Engineer: This site offers a strand edge with backbone groups to pair, beside a helical face that mixes aromatic rings with an acidic side chain. How does a nanobody satisfy both? The target is a PqqD family protein from Bacteroidota, possibly a single domain of it.

Target sequence: MRLKRKLAISENGFIFDPTTGESFSTNNEGIEIIQLLNQQKSDEEIKKYFIENYDIDETGFERSYLDFVTTLRYFNLIEDEQN

Starting nanobody: QVKLEESGGGSVQTGGSLRLTCAASGRTSGIKVVGWFRQAPGKEREFVSGIVLSNDLKGYADSVKGRFTISRDNAKNTVDLQMNSLKPEDTAIYYCAAMTRYDSFSAAERYDYWGQGTQVTVSS

Predicted complex (target, then binder):
Amino acid sequence: MRLKRKLAISENGFIFDPTTGESFSTNNEGIEIIQLLNQQKSDEEIKKYFIENYDIDETGFERSYLDFVTTLRYFNLIEDEQN
Amino acid sequence: QVKLEESGGGSVQTGGSLRLTCAASGRTSGIKVVGWFRQAPGKEREFVSGIVLSNDLKGYADSVKGRFTISRDNAKNTVDLQMNSLKPEDTAIYYCAAMTRYDSFSAAERYDYWGQGTQVTVSS
Repeated sequence: MRLKRKLAISENGFIFDPTTGESFSTNNEGIEIIQLLNQQKSDEEIKKYFIENYDIDETGFERSYLDFVTTLRYFNLIEDEQN
Repeated sequence: QVKLEESGGGSVQTGGSLRLTCAASGRTSGIKVVGWFRQAPGKEREFVSGIVLSNDLKGYADSVKGRFTISRDNAKNTVDLQMNSLKPEDTAIYYCAAMTRYDSFSAAERYDYWGQGTQVTVSS
């Protein structure tokens, strides 16, 4: 899973879709997830990053992450990797 | 039933700021996305900004990015649009809208509920 290559992503995690002209942003957690997805990290690598760097509940993170990724899919911001 | 009410509209000089508020009442638990649209005289209604309530994903039209910020206040059950660096071309009636499904922010036909609109006028 990865962000679509057509997207322009700023250092602050601001996303621009040049095909629609729309821009997207999110909270700090979402910005970090976006940055890790742009680095092509796996779901497990992203979970490990958050658990190791923040005092958070693992199950709660998994639900929030799934919701966020599902939302990104609805807005055509991510694509699955070919494997 | 969901009722949406906009407030905060008014007149301001170029470069000024306004904050619009969308207050939702009624059966609001099903709302997934709130959007702001605007319509200037003689023009089609256009998307301005949107927010996903569950995870704070936000969208902006290119014409307003960097100048407008959408946010929500869970305690007040409101969604706000902070409009900075206003230009005369931002003059329009601004509408708050809500949809009960996830879909594109800009797809006006997908929004189930609409407010009555609030006028924003930016003078030179």

Analyst: All structures and binding effects here are computed predictions, not measurements. Numbering runs sequentially along each chain, without an antibody scheme. Initially, the binder's Lys58 and Tyr60 pair with the backbone of target Ser25 and Ser23. Its Ser54 and Asn55 hydrogen-bond to target Asp67, while its Val52, Leu57 and Phe105 gather around target Phe75. Each variant is compared with the best design so far.

Engineer: What does D103L do in CDR3?

Analyst: It is predicted to be tolerated, with no gain. Aspartate and leucine both only graze target Phe75, so the added hydrophobic surface probably has little to cover. Asp103 stays.

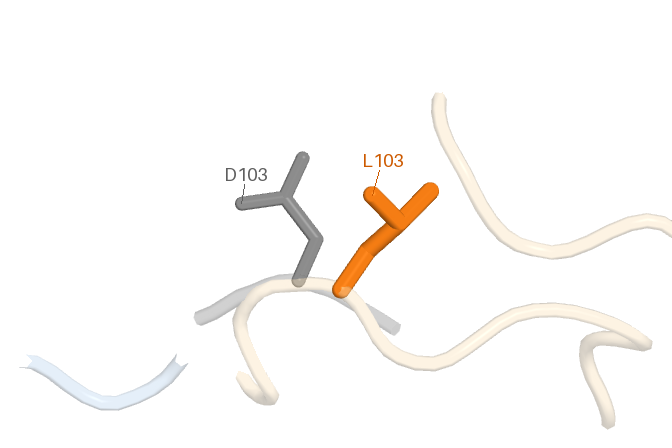
D103L, with the old side chain gray and the new one orange; target residues, blue in these close-ups, are too distant to appear. These views use one predicted model apiece and draw its polar contacts as dashes; the discussion ignores those that don't recur across predictions.

Engineer: And I31V, in CDR1?

Analyst: The variant is about as likely to bind, by the model. Neither side chain keeps contact with the target, which may be why removing a carbon matters little. Ile31 remains.

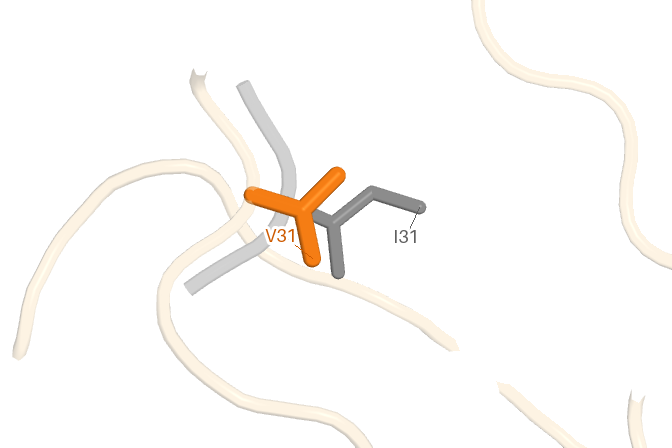
I31V, with no target residue near enough to draw.

Engineer: What about K58N, in CDR2?

Analyst: That is predicted to be advantageous. Asparagine preserves the backbone pairing with target Ser25 and also rests against that residue. A compact amide seems to suit the strand edge better than a long, charged chain. This becomes the best design so far.

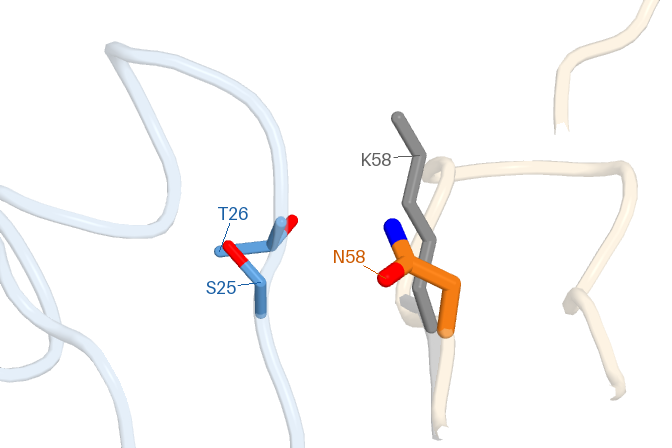
K58N beside target Ser25 and Thr26.

Engineer: Suppose that side chain grows by a carbon, with N58Q?

Analyst: The prediction is essentially unchanged. Glutamine keeps the backbone pairing and trades packing against target Ser25 for a hydrogen bond, while the binder's Lys65 loses its bond to target Ser23. Either amide appears acceptable, and Asn58 stays.

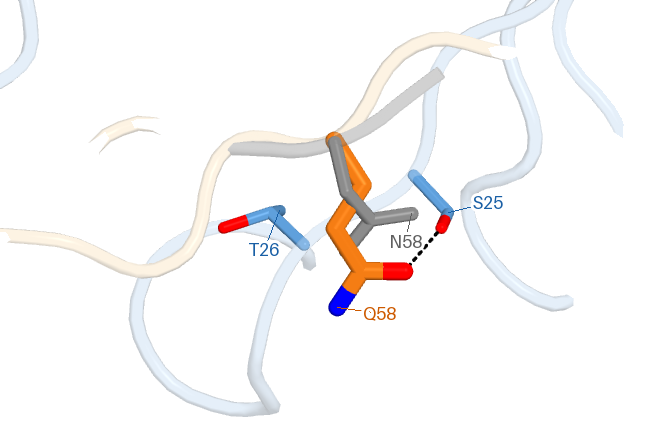
N58Q beside target Ser25 and Thr26.

Engineer: How does Y102A fare in CDR3?

Analyst: It makes the design much more likely to bind, by the model. Tyrosine lay against target Tyr74, whereas alanine only brushes Thr71, Tyr74 and Pha75's ring. The contacts alone don't explain the gain, though the bulky tyrosine may have hindered the loop's approach to the helix. Ala102 is carried forward.

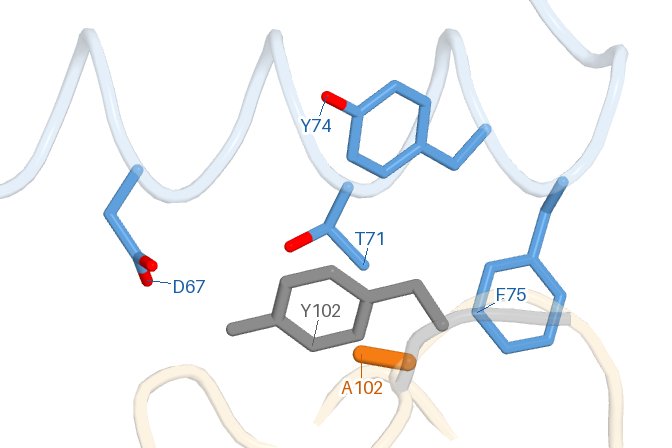
Y102A with target Asp67, Thr71, Tyr74 and Phe75.

Engineer: What happens with S104D, in the same loop?

Analyst: It is predicted to be damaging. Serine hardly reached target Phe75, but aspartate presses against Tyr74 and Phe75, a poor setting for a charge that needs water. Elsewhere, the binder's Lys32 gains a salt bridge to target Asp67, while Ser54 and Asn55 lose their bonds to it and Val52 leaves Phe75. The new bridge apparently cannot compensate, so Ser104 stays.

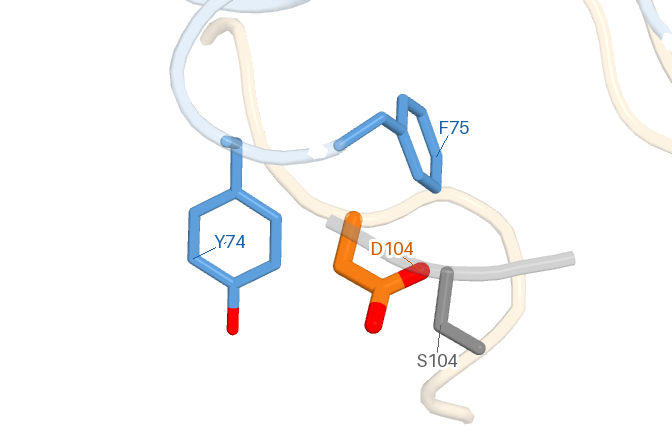
S104D beside target Tyr74 and Phe75.

Engineer: And S54H/D56H together, in CDR2?

Analyst: This variant is less likely to bind, by the model. His54 gives up serine's hydrogen bond to target Asp67. His56 still lies against target Asn27, but swaps the bond to it for a backbone bond with Thr26. The binder's Asn55 and Asn58 also lose hydrogen bonds. The rings may crowd this loop, though the pair cannot tell us which is responsible. Neither is kept.

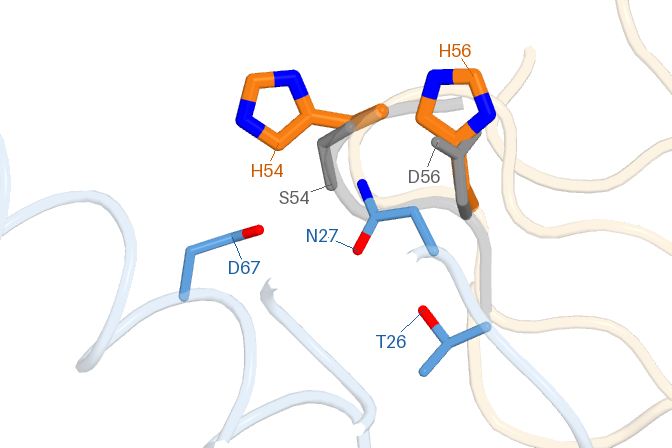
S54H/D56H with target Thr26, Asn27 and Asp67.

Engineer: What does N55D do, between those positions?

Analyst: It is predicted to be severely damaging, and no reliable bound arrangement emerges. Asn55 hydrogen-bonds to target Asp67 and Thr71, makes backbone bonds with Thr26 and Asn27, and sits against Phe68. Aspartate has nearly the same shape, but its side chain cannot donate a hydrogen bond and probably repels Asp67. Asn55 stays.

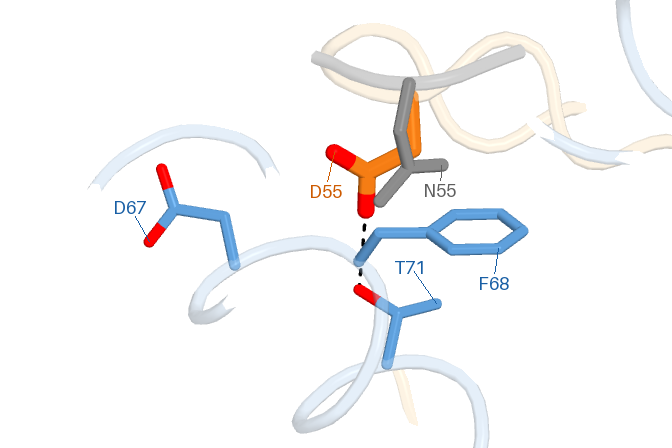
N55D with target Asp67, Phe68 and Thr71.

Engineer: How about G59A in CDR2 with T100K in CDR3?

Analyst: G59A/T100K is predicted to be advantageous. Position 59 only skims target Ser23 and Phe24 before and after, and position 100 has no lasting target contact, so the contacts offer no explanation. Alanine might stiffen the backbone, or lysine might complement this acidic target from a distance, but neither change is isolated. Both enter the best design so far.

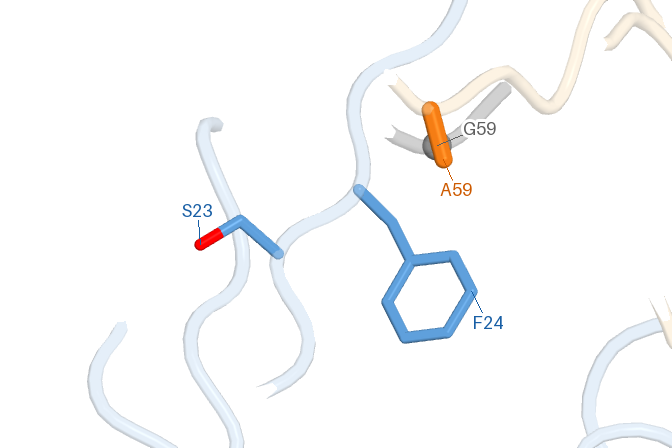
G59A beside target Ser23 and Phe24.

Engineer: What follows from N58T?

Analyst: The design becomes far less likely to bind, by the model. Threonine retains the bonds to the backbone of target Ser25 and replaces packing with another hydrogen bond. Glutamine made a similar trade harmlessly, so that hardly explains the drop. Branching next to the backbone may fit poorly here. Asn58 is retained.

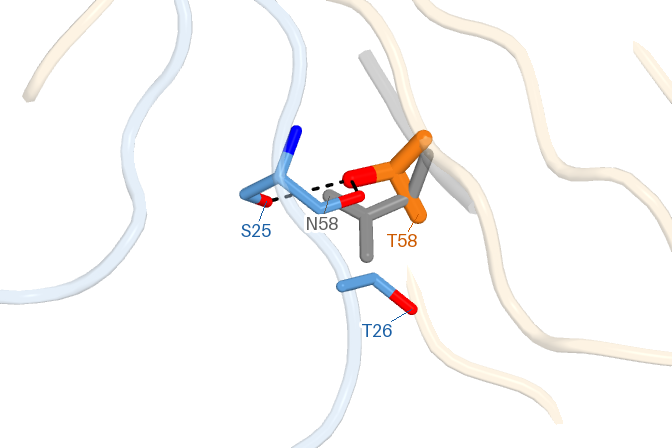
N58T beside target Ser25 and Thr26.

Engineer: And L57Y, next door?

Analyst: It is predicted to be tolerated. Leucine nestles against target Phe24 and Phe75, and tyrosine reaches Thr71 and Leu72 as well. However, the binder's Val52 loses its packing and Asp56 its bond to target Asn27. The larger ring seems to gain about as much as it displaces, and Leu57 stays.

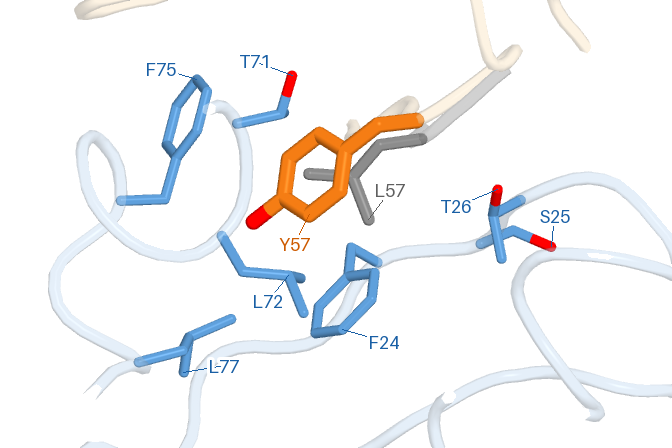
L57Y among target Phe24, Ser25, Thr26, Thr71, Leu72, Phe75 and Leu77.

Engineer: What if N58K restores the original lysine?

Analyst: That is predicted to be highly damaging. Lysine keeps only the backbone pairing with target Ser25, losing asparagine's packing and additional hydrogen bond. The binder's Ala59 and Tyr60 gain contacts along the strand, but Asp56 and Lys65 lose their bonds to target Asn27 and Ser23. This supports a preference for an amide, so Asn58 remains.

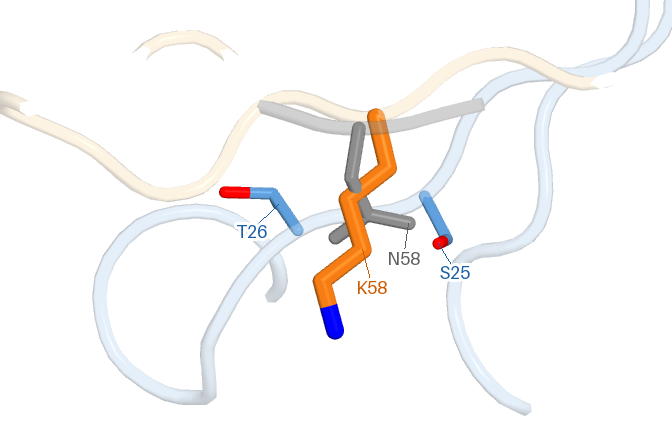
N58K beside target Ser25 and Thr26.

Engineer: How does S54N/S104N do, spanning CDR2 and CDR3?

Analyst: It is much less likely to bind, by the model. Asn54 still bonds to target Asp67 and now touches Ser64, while Asn104 settles against Phe75. The binder's Asn55 loses its bonds to Asp67 and Thr71, Val52 leaves Phe75, and Lys32 forms a salt bridge with Asp67. This resembles the rearrangement with S104D, hinting that a larger residue at 104 shifts the binder, although both changes could contribute. Both serines stay.

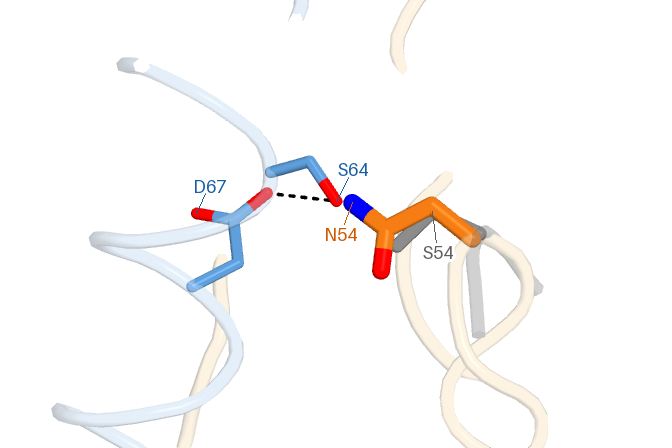
S54N with target Ser64 and Asp67, the old binder overlaid on the new pose.

Engineer: And S54N alone?

Analyst: By itself it is predicted to be damaging, though less so than the pair. Serine's hydrogen bond to target Asp67 gives way to a glancing contact. The short hydroxyl presumably fits a spacing that the longer amide does not. The change is dropped.

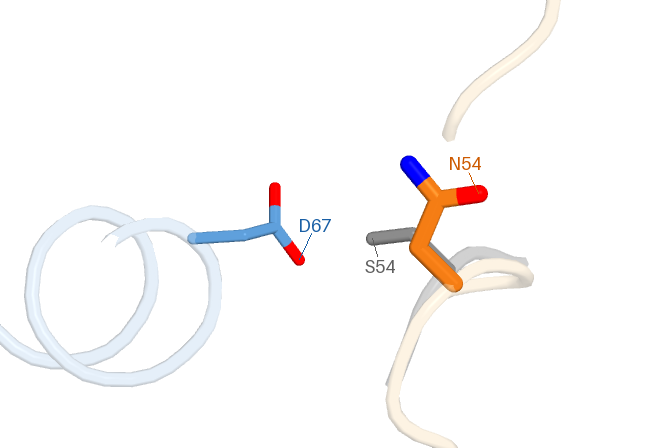
S54N beside target Asp67.

Engineer: Does N55D behave differently with Ala59 and Lys100 present?

Analyst: It is again predicted to be severely damaging. Asparagine bonds to target Thr26, Asp67 and Thr71 and rests on Phe68, whereas aspartate leaves the binder without a dependable placement. Facing carboxylates remain the likely trouble, and Asn55 is kept.

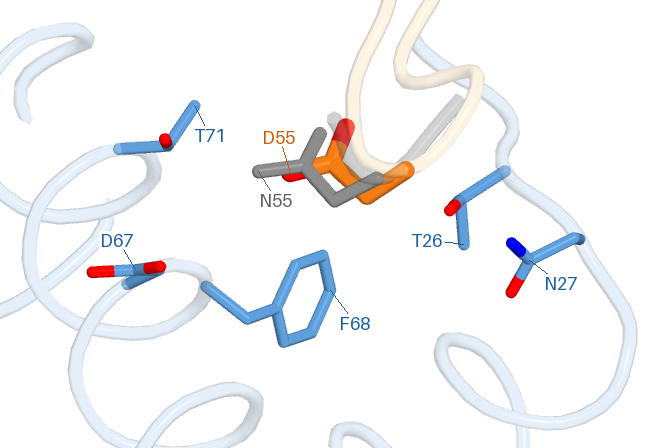
N55D with target Thr26, Asn27, Asp67, Phe68 and Thr71.

Engineer: What about L57G/F105Y?

Analyst: The variant is far less likely to bind, by the model. The binder's Leu57 and Phe105 both cover target Phe24 and Phe75, and after the changes no convincing complex forms. Glycine removes a hydrophobic side chain and tyrosine adds a hydroxyl near a nonpolar patch. Either could be costly, and neither is adopted.

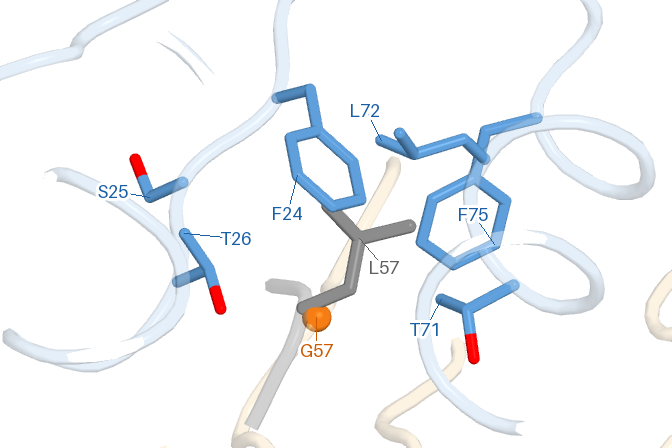
L57G with target Phe24, Ser25, Thr26, Thr71, Leu72 and Phe75.

Engineer: What does S54H do without a partner change?

Analyst: It is predicted to be strongly damaging. Histidine keeps a hydrogen bond to target Asp67 and adds packing, so the contacts don't account for the loss. Together with the asparagine result, it suggests that this position has little room. Ser54 stays.

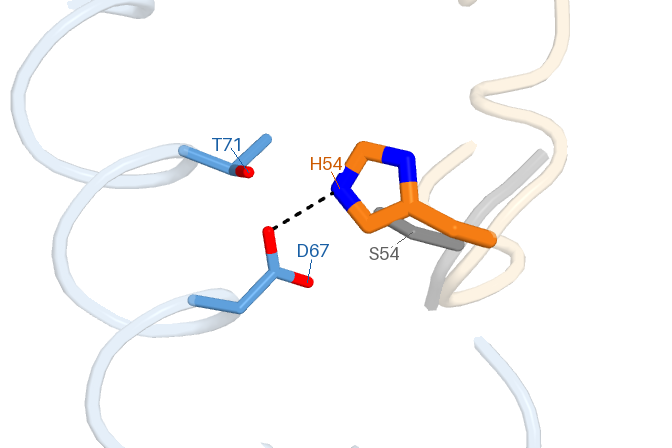
S54H beside target Asp67 and Thr71.

Engineer: And F105V, in CDR3?

Analyst: Binding becomes much less likely, by the model, with no trustworthy pose. Phenylalanine lies against target Phe24 and Phe75. Valine is also hydrophobic, but probably too short to span those rings. Phe105 is retained.

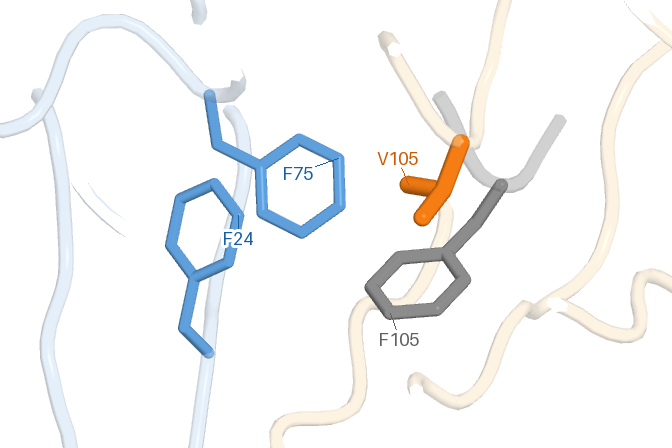
F105V with target Phe24 and Phe75.

Engineer: Which design is best overall?

Analyst: The one carrying K58N/G59A/T100K/Y102A. It is far more likely to bind than the start, by the model, and its interface is confidently predicted.

Final nanobody: QVKLEESGGGSVQTGGSLRLTCAASGRTSGIKVVGWFRQAPGKEREFVSGIVLSNDLNAYADSVKGRFTISRDNAKNTVDLQMNSLKPEDTAIYYCAAMKRADSFSAAERYDYWGQGTQVTVSS

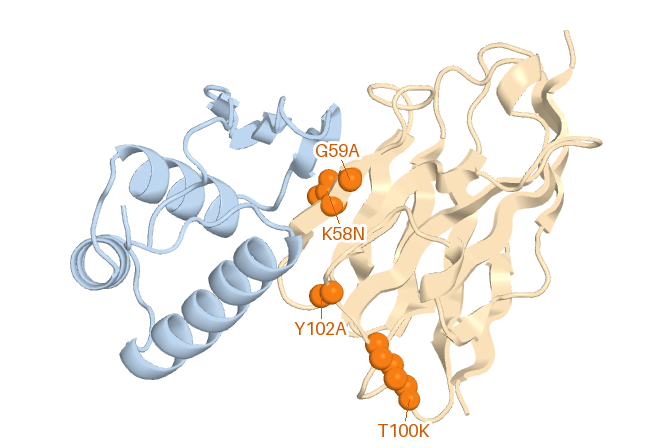
The final complex, with the target pale blue, the binder pale orange and side chains that differ from the start as orange spheres.

Engineer: So what does this target want from a binder?

Analyst: The predictions favor hydrophobic cover for target Phe24 and Phe75, from the binder's Phe105 and a leucine or tyrosine at 57, with Val52 alongside. At target Asp67 they favor neutral hydrogen-bond donors: a small serine at 54 and asparagine at 55. Along the strand, they favor backbone pairing with target Ser25 and an amide at 58, supported by the binder's Asp56 and Lys65 bonding to target Asn27 and Ser23. Small residues suit 102 and 104, and Ala59 and Lys100 are supported only as a pair.

They disfavor an acid at 55 or 104, a larger residue at 54, lysine or threonine at 58, and shrinking Phe105 to valine. Extra contacts alone do not ensure better predicted binding, especially when they displace the CDR2 hydrogen bonds.